# Fitting a helical minibinder to a Pseudomonas HIT domain protein

An exposed β-strand poses a mixed chemical problem: its backbone offers polar groups that need hydrogen-bond partners, while its side chains can be oily or aromatic. The target here, a HIT domain-containing protein from Pseudomonas, presents such a surface, bordered by loops carrying acidic residues.

Target sequence: MATFPGVKSVRSVSCRAHSGAHACVQVMRHANPSILPVSQHPATDRAGAFTWQSGVFIVFVLDSRLQQDTLAIGDFPLCRLLLSNDSHYPWFILVPRRADISEVFQLSAADQSQLWQETSTLAKVLKEVFDADKINIAALGNVVSQLHMHVIVRKRDDAAWPAPVWGKHAASAYTGEQFSAICRQLKSVLTNDFRFEEDQS

Starting minibinder, 73 residues: MKTKQERLEELAEVINKLSKELHEALEKAEEALIEAGASDEELEAFYDAADEIKEKFKENVMKAMEEIENSKN

Structure prediction before any mutation:
């Protein structure tokens, strides 16, 4: 049984002696409901994340077209990390695990900051791991409206340089060994708060 | 021809709407109790009841999502 004990002792709050007592209780309830729920996804839940955000229970589900066109790598604290299934480019995609988000400005200020931190961390890692000439970052989403950030390794000799990678070729799927190799490279450098997909199922 | 992922998407949309409605209803109930001068004991009872409702809602959601996840495609 998940508990909400953060306010069990409302009666002990010195705020009761002032009109601020009710405001104190309301702030604690509204500010901390998401901290109280301890139920996270069981190990078998790969389709989404369950979170409490200011007292609202949120279910995140990846857009089916993104799921179809990508290989899942794992999760940062906010974003699901995907690899676009086109072996012409190391083309990664970050999807904030929030419901009903199609634009960056719809995220809370904290989530916008977190998204950028995870994007920047990934970009730095990818530049080193793949010895990139540049990293391209974009939020293009005319086909799939669910907000997603592209983080793309570019080399001067890649198939599209200096053009953007969109619309240049039919995609060429990764083999299982190619995908496994990418995951192994990332495991050596994505450590702290990143959780790999294979460790979750 | 709905895939498992499409069914999860549809269910999540419904659940997130219901979750927002539940939250709003609980906020209105809390506000009404405070405006009526509810005692600390009455508010504690409300929060306990609200917590039970939220926990049951979460349990039902996880079960429904799990049933789709475990279903045949």
């Amino acid at each position: 049984m998940a508990t909400f004990p953060g306010v069990k002792s409302v009666r002990s709050v010195s705020c009761r002696a002032h009109s601020g007592a009710h405001a104190c209780v309301q702030v604690m309830r509204h500010a901390n409901p998401s901290i109280l729920p301890v139920s996270q996804h069981p190990a078998t839940d790969r389709a989404g994340a369950f979170t409490w955000q200011s007292g609202v229970f949120i279910v995140f589900v990846l857009d089916s077209r993104l799921q179809q066109d990508t290989l899942a790598i794992g999760d940062f604290p906010l974003c699901r990390l995907l690899l676009s299934n086109d072996s012409h480019y190391p083309w990664f995609i970050l999807v904030p695990r929030r419901a009903d988000i199609s634009e960056v400005f719809q995220l809370s200020a904290a989530d916008q900051s977190q998204l950028w931190q995870e994007t920047s961390t990934l970009a730095k890692v990818l530049k080193e791991v793949f010895d990139a000439d540049k990293i391209n970052i974009a939020a293009l989403g005319n086909v799939v409206s669910q907000l997603h950030m592209h983080v793309i390794v570019r080399k001067r000799d890649d198939a599209a340089w200096p053009a953007p990678v969109w619309g240049k070729h039919a995609a060429s799927a990764y083999t299982g060994e190619q995908f496994s190799a990418i995951c192994r490279q990332l495991k050596s450098v994505l450590t702290n708060d990143f959780r790999f997909e294979e460790d979750q199922s | 021809m709905k895939t498992k992922q499409e069914r999860l998407e549809e269910l999540a949309e419904v659940i997130n709407k219901l979750s927002k409605e539940l939250h709003e209803a609980l906020e209105k109930a809390e506000e009404a109790l405070i405006e009526a001068g509810a005692s600390d004991e009455e508010l504690e009872a409300f929060y306990d009841a609200a917590d039970e409702i939220k926990e049951k809602f979460k349990e039902n959601v996880m079960k429904a999502m799990e049933e789709i996840e475990n279903s045949k495609n």

Every verdict on binding comes from rating a modelled interface, so structures and outcomes alike are computed, not measured.

At the start, binder helix 1 runs along the target from G55 to Q67, while helix 2 meets target residues that include F50, W52 and F57. Each variant is compared with the template, the best design so far, and its mutations carry forward only if it ranks higher.

## The rim and the target strand

Is D40→E deleterious to binding of the target? No, it is predicted to be neutral. Binder D40, in helix 2, has no lasting contact with the target. Glutamate keeps the charge and reaches a little farther, but only grazes target A23 in a shifted pose.

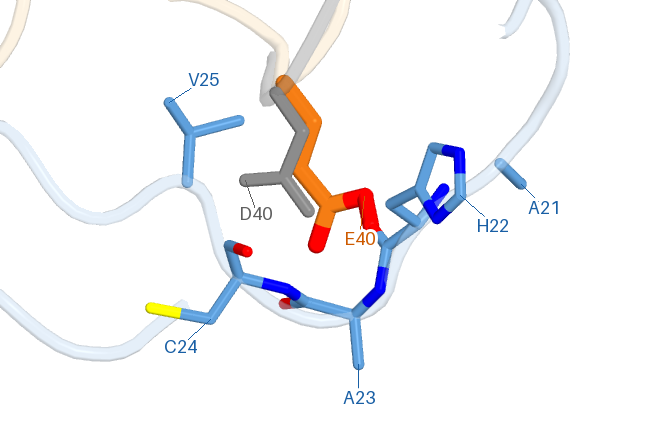
D40→E near target H22, A23 and C24, with the old binder laid onto the new pose, the old side chain gray, the new one orange and target residues blue. These views use one predicted model apiece and draw its polar contacts as dashes; the description keeps to bonds found in a majority of the models.

Is the S19→V variant a weaker or stronger partner for the target? Far weaker, the prediction suggests. Binder S19, in helix 1, hydrogen-bonds to the backbone of target F57, whereas the variant cannot be placed reliably on the target. Valine lacks a hydroxyl and adds a branched, oily group, so it probably both forfeits the bond and crowds the strand.

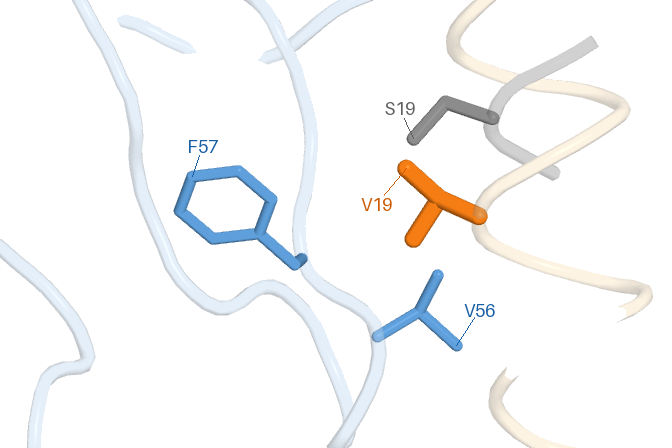
S19→V beside target V56 and F57.

K20→F with K58→L: good idea or bad idea for binding? Bad idea; predicted binding drops sharply. Binder K20, in helix 1, only brushes target V56, while K58, in helix 2, rests against target S39 and F57. With both lysines made hydrophobic, no convincing complex emerges, and the loss cannot be assigned to either mutation.

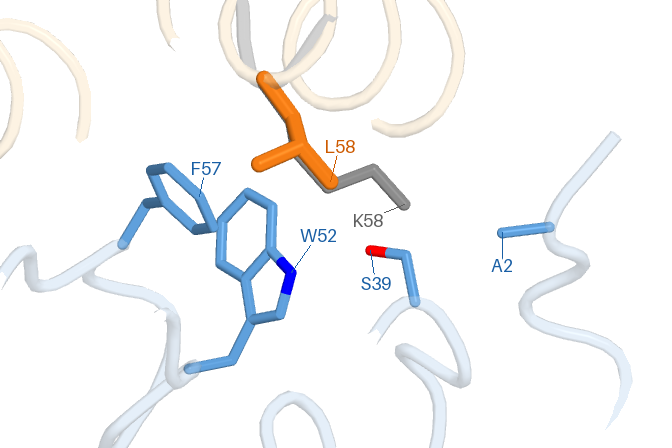
K58→L near target S39, W52 and F57, with the variant laid onto the earlier pose.

Is Q5→K with N16→H deleterious to binding? Yes, severely so in the prediction. Both helix 1 amides hydrogen-bond to the target backbone, Q5 at L62 and N16 at V59. The variant has no dependable pose to inspect, but lysine and histidine may be unable to reproduce the geometry of those bonds.

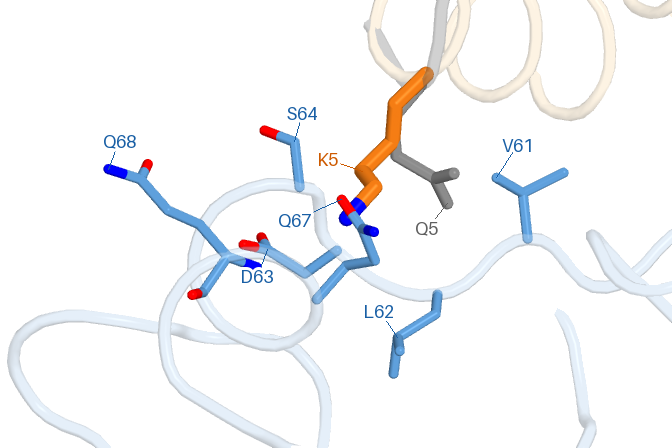
Q5→K near target L62, S64 and Q67, with the variant laid onto the earlier pose.

## The W52 region and the helix 1 amides

Is the K58→Q variant a weaker or stronger partner? Stronger, by prediction, and it becomes the template. The binder's lysine lies against target S39 and F57. In a shifted pose, glutamine keeps the F57 contact and both touches and hydrogen-bonds to target W52. This added engagement of the tryptophan plausibly explains the gain.

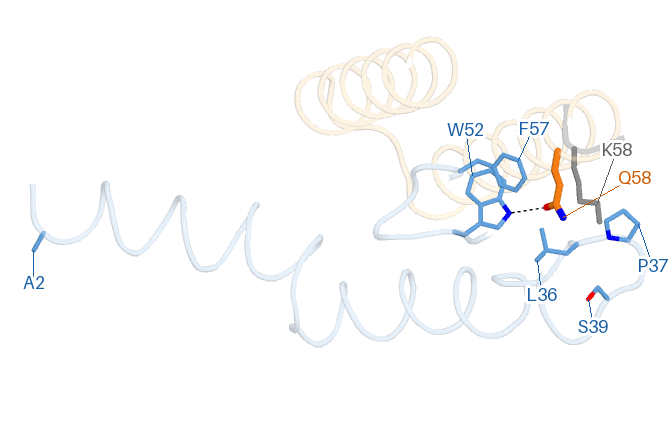
K58→Q among target S39, W52 and F57.

Q5→M with E6→L: good idea or bad idea? Bad idea; modelled binding falls. Binder M5 still reaches target Q67, but gives up glutamine's contact with S64 and its bond to the L62 backbone. Binder position 6 only skims target S64 with either side chain. The missing hydrogen bond is a likely cause, although the mutations are not tested separately.

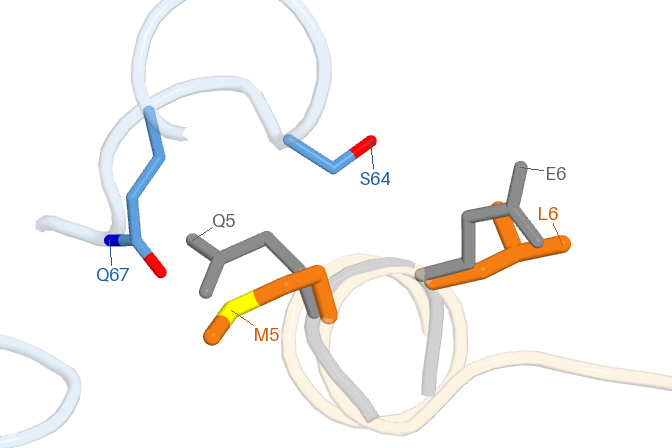
Q5→M and E6→L near target S64 and Q67, with the old binder laid onto the new pose.

Is N16→Y with Y47→V deleterious to binding? Yes, it is predicted to be. The binder adopts a different pose, in which Y16 leans on target V56 and the asparagine's bond to the V59 backbone is gone. Binder Y47, in helix 2, touches target V25 and R29 in the starting design but has no stable partner in this template, nor does V47. Suspicion therefore falls mainly on the bulky ring at position 16.

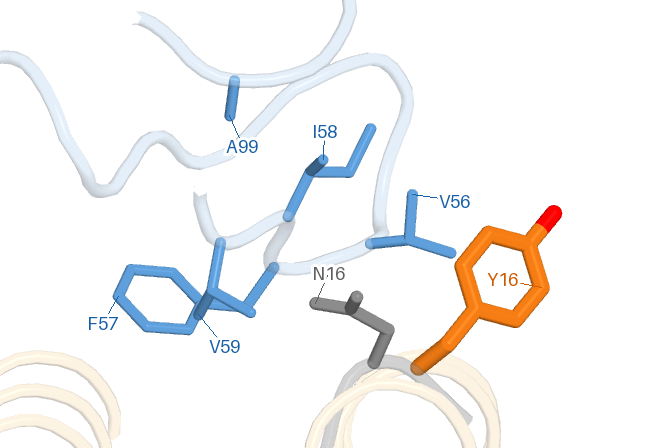
N16→Y near target V56, V59 and A99.

Does Q5→T with N16→Y make a weaker or stronger partner? Much weaker, it appears from the prediction. The binder amides that bond to the backbone of target L62 and V59 are again replaced together, and again no trustworthy pose results. Threonine may be too short to stand in for glutamine, and tyrosine too large for asparagine's place.

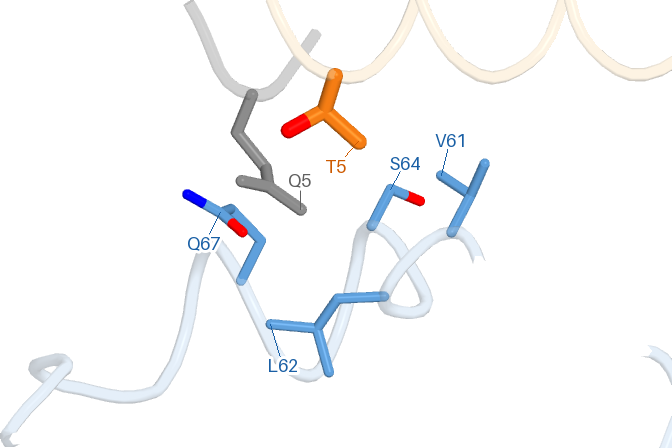
Q5→T beside target V61, L62, S64 and Q67.

## The periphery of both helices

E30→K: good idea or bad idea for binding? Neither, really; predicted binding holds steady. Binder position 30, in helix 1, makes no persistent target contact as glutamate or lysine here. The pose moves somewhat, but the reversed charge seems to have little to act on.

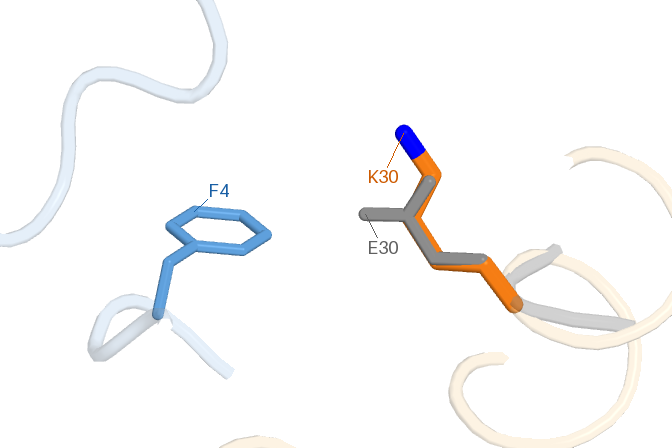
E30→K with target F4, the old binder laid onto the new pose.

Is E44→I deleterious to binding? No, it is computed to be neutral. Binder E44, in helix 2, has no regular partner, whereas isoleucine settles against target V25 as the pose shifts. The two aliphatic side chains suit each other, but this outlying contact apparently adds too little to matter.

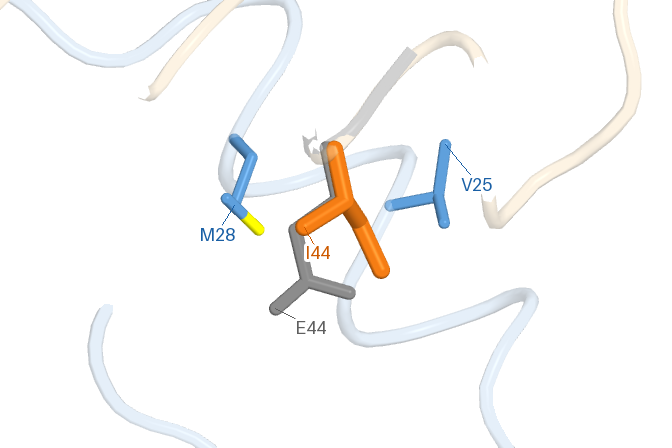
E44→I near target V25 and M28.

## Helix 2 and the aromatic patch

Is the variant with E44→D and M62→L a weaker or stronger partner? Weaker, the model suggests. Binder position 44 stays free of stable contacts, and position 62 meets target F50 as either methionine or leucine. The contacts do not explain the loss, though branched leucine may fit the ring less well than flexible methionine.

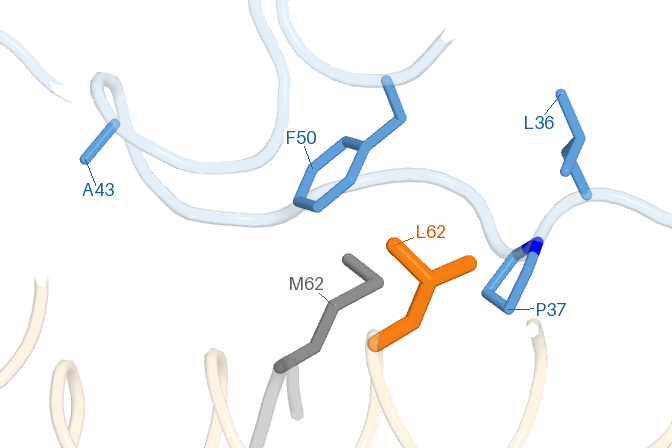
M62→L near target L36, P37, A43 and F50.

Binder F57→H with V61→L: good idea or bad idea? Bad idea; expected binding falls steeply. In the template, both helix 2 residues press against the target's own F57. Leucine keeps that contact, but the more polar histidine does not. Binder Q58 also loses its bond to target W52, and S19 its packing against target F57, although N16 gains contact with target I58. Disruption around the aromatic patch is a reasonable inference, with either mutation potentially contributing.

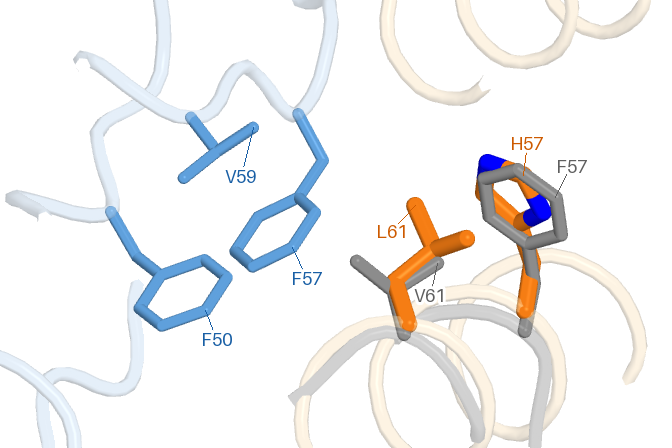
Binder F57→H and V61→L facing target F50, F57 and V59.

Is Q58→K with V61→S deleterious to binding? No, it is predicted to be advantageous, and this variant becomes the template. Binder K58 lacks glutamine's hydrogen bond but still lies against target W52 and F57, and S61 retains contact with F57. As the pose shifts, binder I15 comes to rest on that ring while S19 stops packing against it.

With lysine restored, this template differs from the lower-ranked starting design only by V61→S, which points to a benefit from serine. Perhaps the smaller side chain lets the helices settle better around target F57.

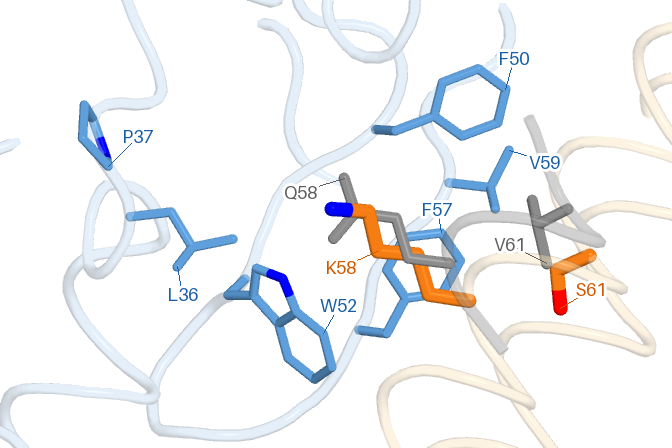
Q58→K and V61→S near target F50, W52, F57 and V59.

Is the E44→V variant a weaker or stronger partner? Apparently neither, as modelled. Neither side chain engages the target consistently, and the shifted pose loses the contact between binder L8 and target V61 at no evident cost. Like the isoleucine result, this suggests that binder position 44 is tolerant.

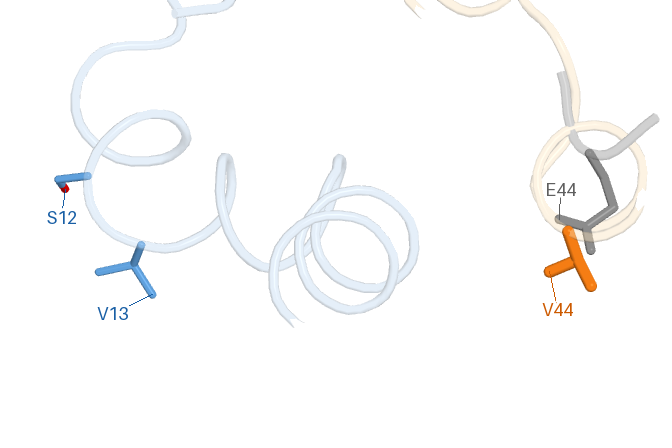
E44→V with target S12 and V13.

## The loops around D63 and D100

E9→F with E13→K: good idea or bad idea? Good idea; predicted affinity rises, and both helix 1 mutations enter the template. Binder E9 bonds to the backbone of target S64, but holds a negative charge close to target D63. Phenylalanine gives up that bond and removes the like-charge pairing while still covering target V61 and D63. Binder K13 just reaches target D100, whereas E13 has no steady partner.

Elsewhere, binder Q5 gains a hydrogen bond to target Q67, and N16 a contact with target A99. Less negative charge facing these acidic loops may be the benefit, and both mutations could supply it.

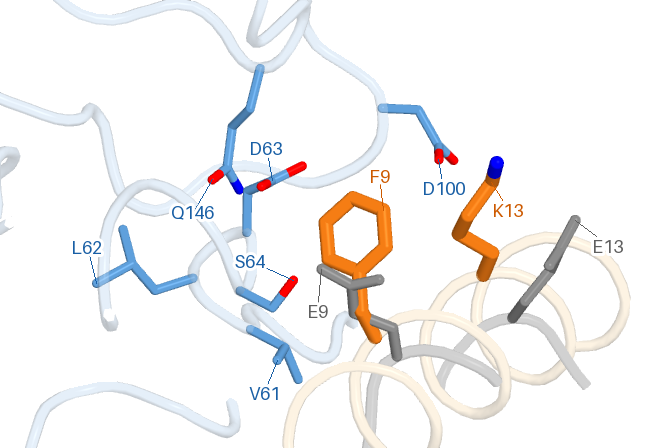
E9→F and E13→K near target V61, D63, S64 and D100.

Is F9→E with K54→V deleterious to binding? Yes, in the prediction it is. In a different pose, binder E9 regains its bond to target S64 along with its closeness to the acidic D63. In helix 2, K54 lies along target W52 and bonds to the G55 backbone, whereas valine loses the bond and scarcely reaches W52. Renewed repulsion, the shorter side chain or both could be responsible.

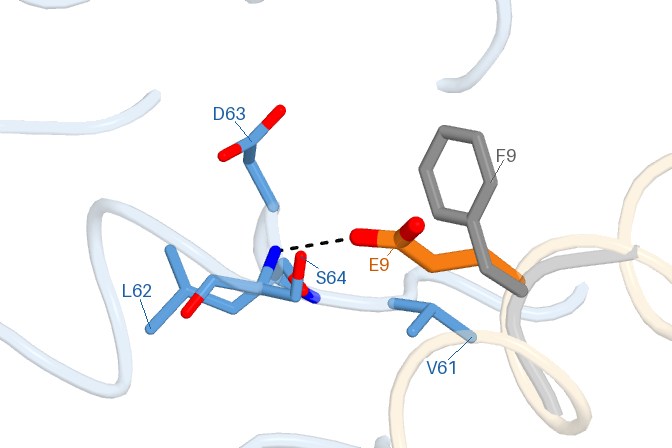
F9→E near target V61, D63 and S64, with the old binder laid onto the new pose.

## The flanks near F50 and N32

Does I34→F with M62→G make a weaker or stronger partner? Far weaker, the computation suggests. Binder position 34, in helix 1, has no sustained contact before or after. Position 62 goes from resting on target F50 to hardly touching it. Glycine removes the side chain and tends to destabilize helices, making it the likelier cause, though it is not tested alone.

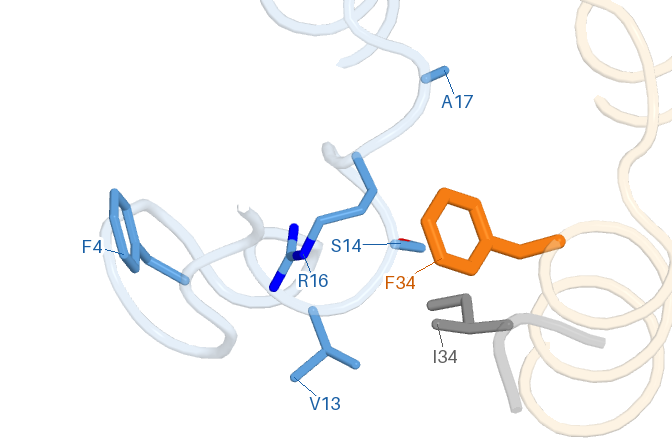
I34→F with target F4, V13, R16 and A17.

E55→K: good idea or bad idea for binding? Bad idea; predicted binding drops. Binder E55, in helix 2, sits against target N32, and lysine loses that contact as the pose shifts. Since asparagine is uncharged, no salt bridge with it is at stake. The cost may come from the lost fit, or from adding positive charge beside binder K54 and K58.

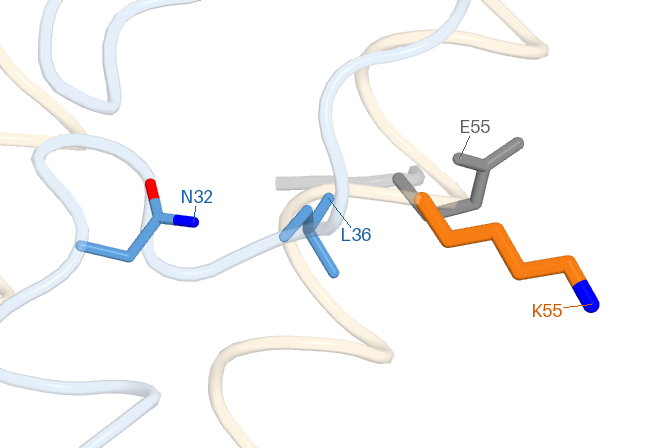
E55→K near target N32 and L36.

## The whole interface

The best design carries E9→F, E13→K and V61→S, and its predicted binding is far better than that of the starting design.

Final sequence: MKTKQERLFELAKVINKLSKELHEALEKAEEALIEAGASDEELEAFYDAADEIKEKFKENSMKAMEEIENSKN

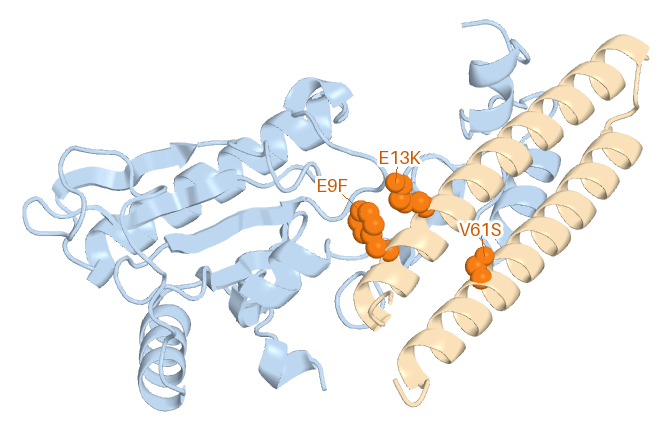
The final complex, with the target pale blue, the binder pale orange and the side chains that differ from the start as orange spheres.

The predictions favor a binder whose helix 1 offers polar side chains to the target backbone: glutamine at 5 for target L62, asparagine at 16 for V59 and a small serine at 19 for F57. Only S19 is tested alone, but every variant replacing either amide ranks lower. In the final model, binder H23 extends this row to target G55, while L8 and A12 cover the target's valines at 59 and 61. Near target D63 and D100, an uncharged F9 together with a positive K13 is preferred to two glutamates.

Over the aromatic patch, the favored arrangement surrounds target F57 with binder I15, F57, K58 and a small S61. Methionines at binder positions 62 and 65 cover target F50, the long lysines at 54 and 58 lie along target W52, and E55 meets target N32.

The predictions argue against trading the backbone-bonding residues for oily or bulky ones, replacing binder F57 or M62 in the combinations tried, and reversing the charge at 55. Single mutations at binder positions 30, 40 and 44 make little predicted difference.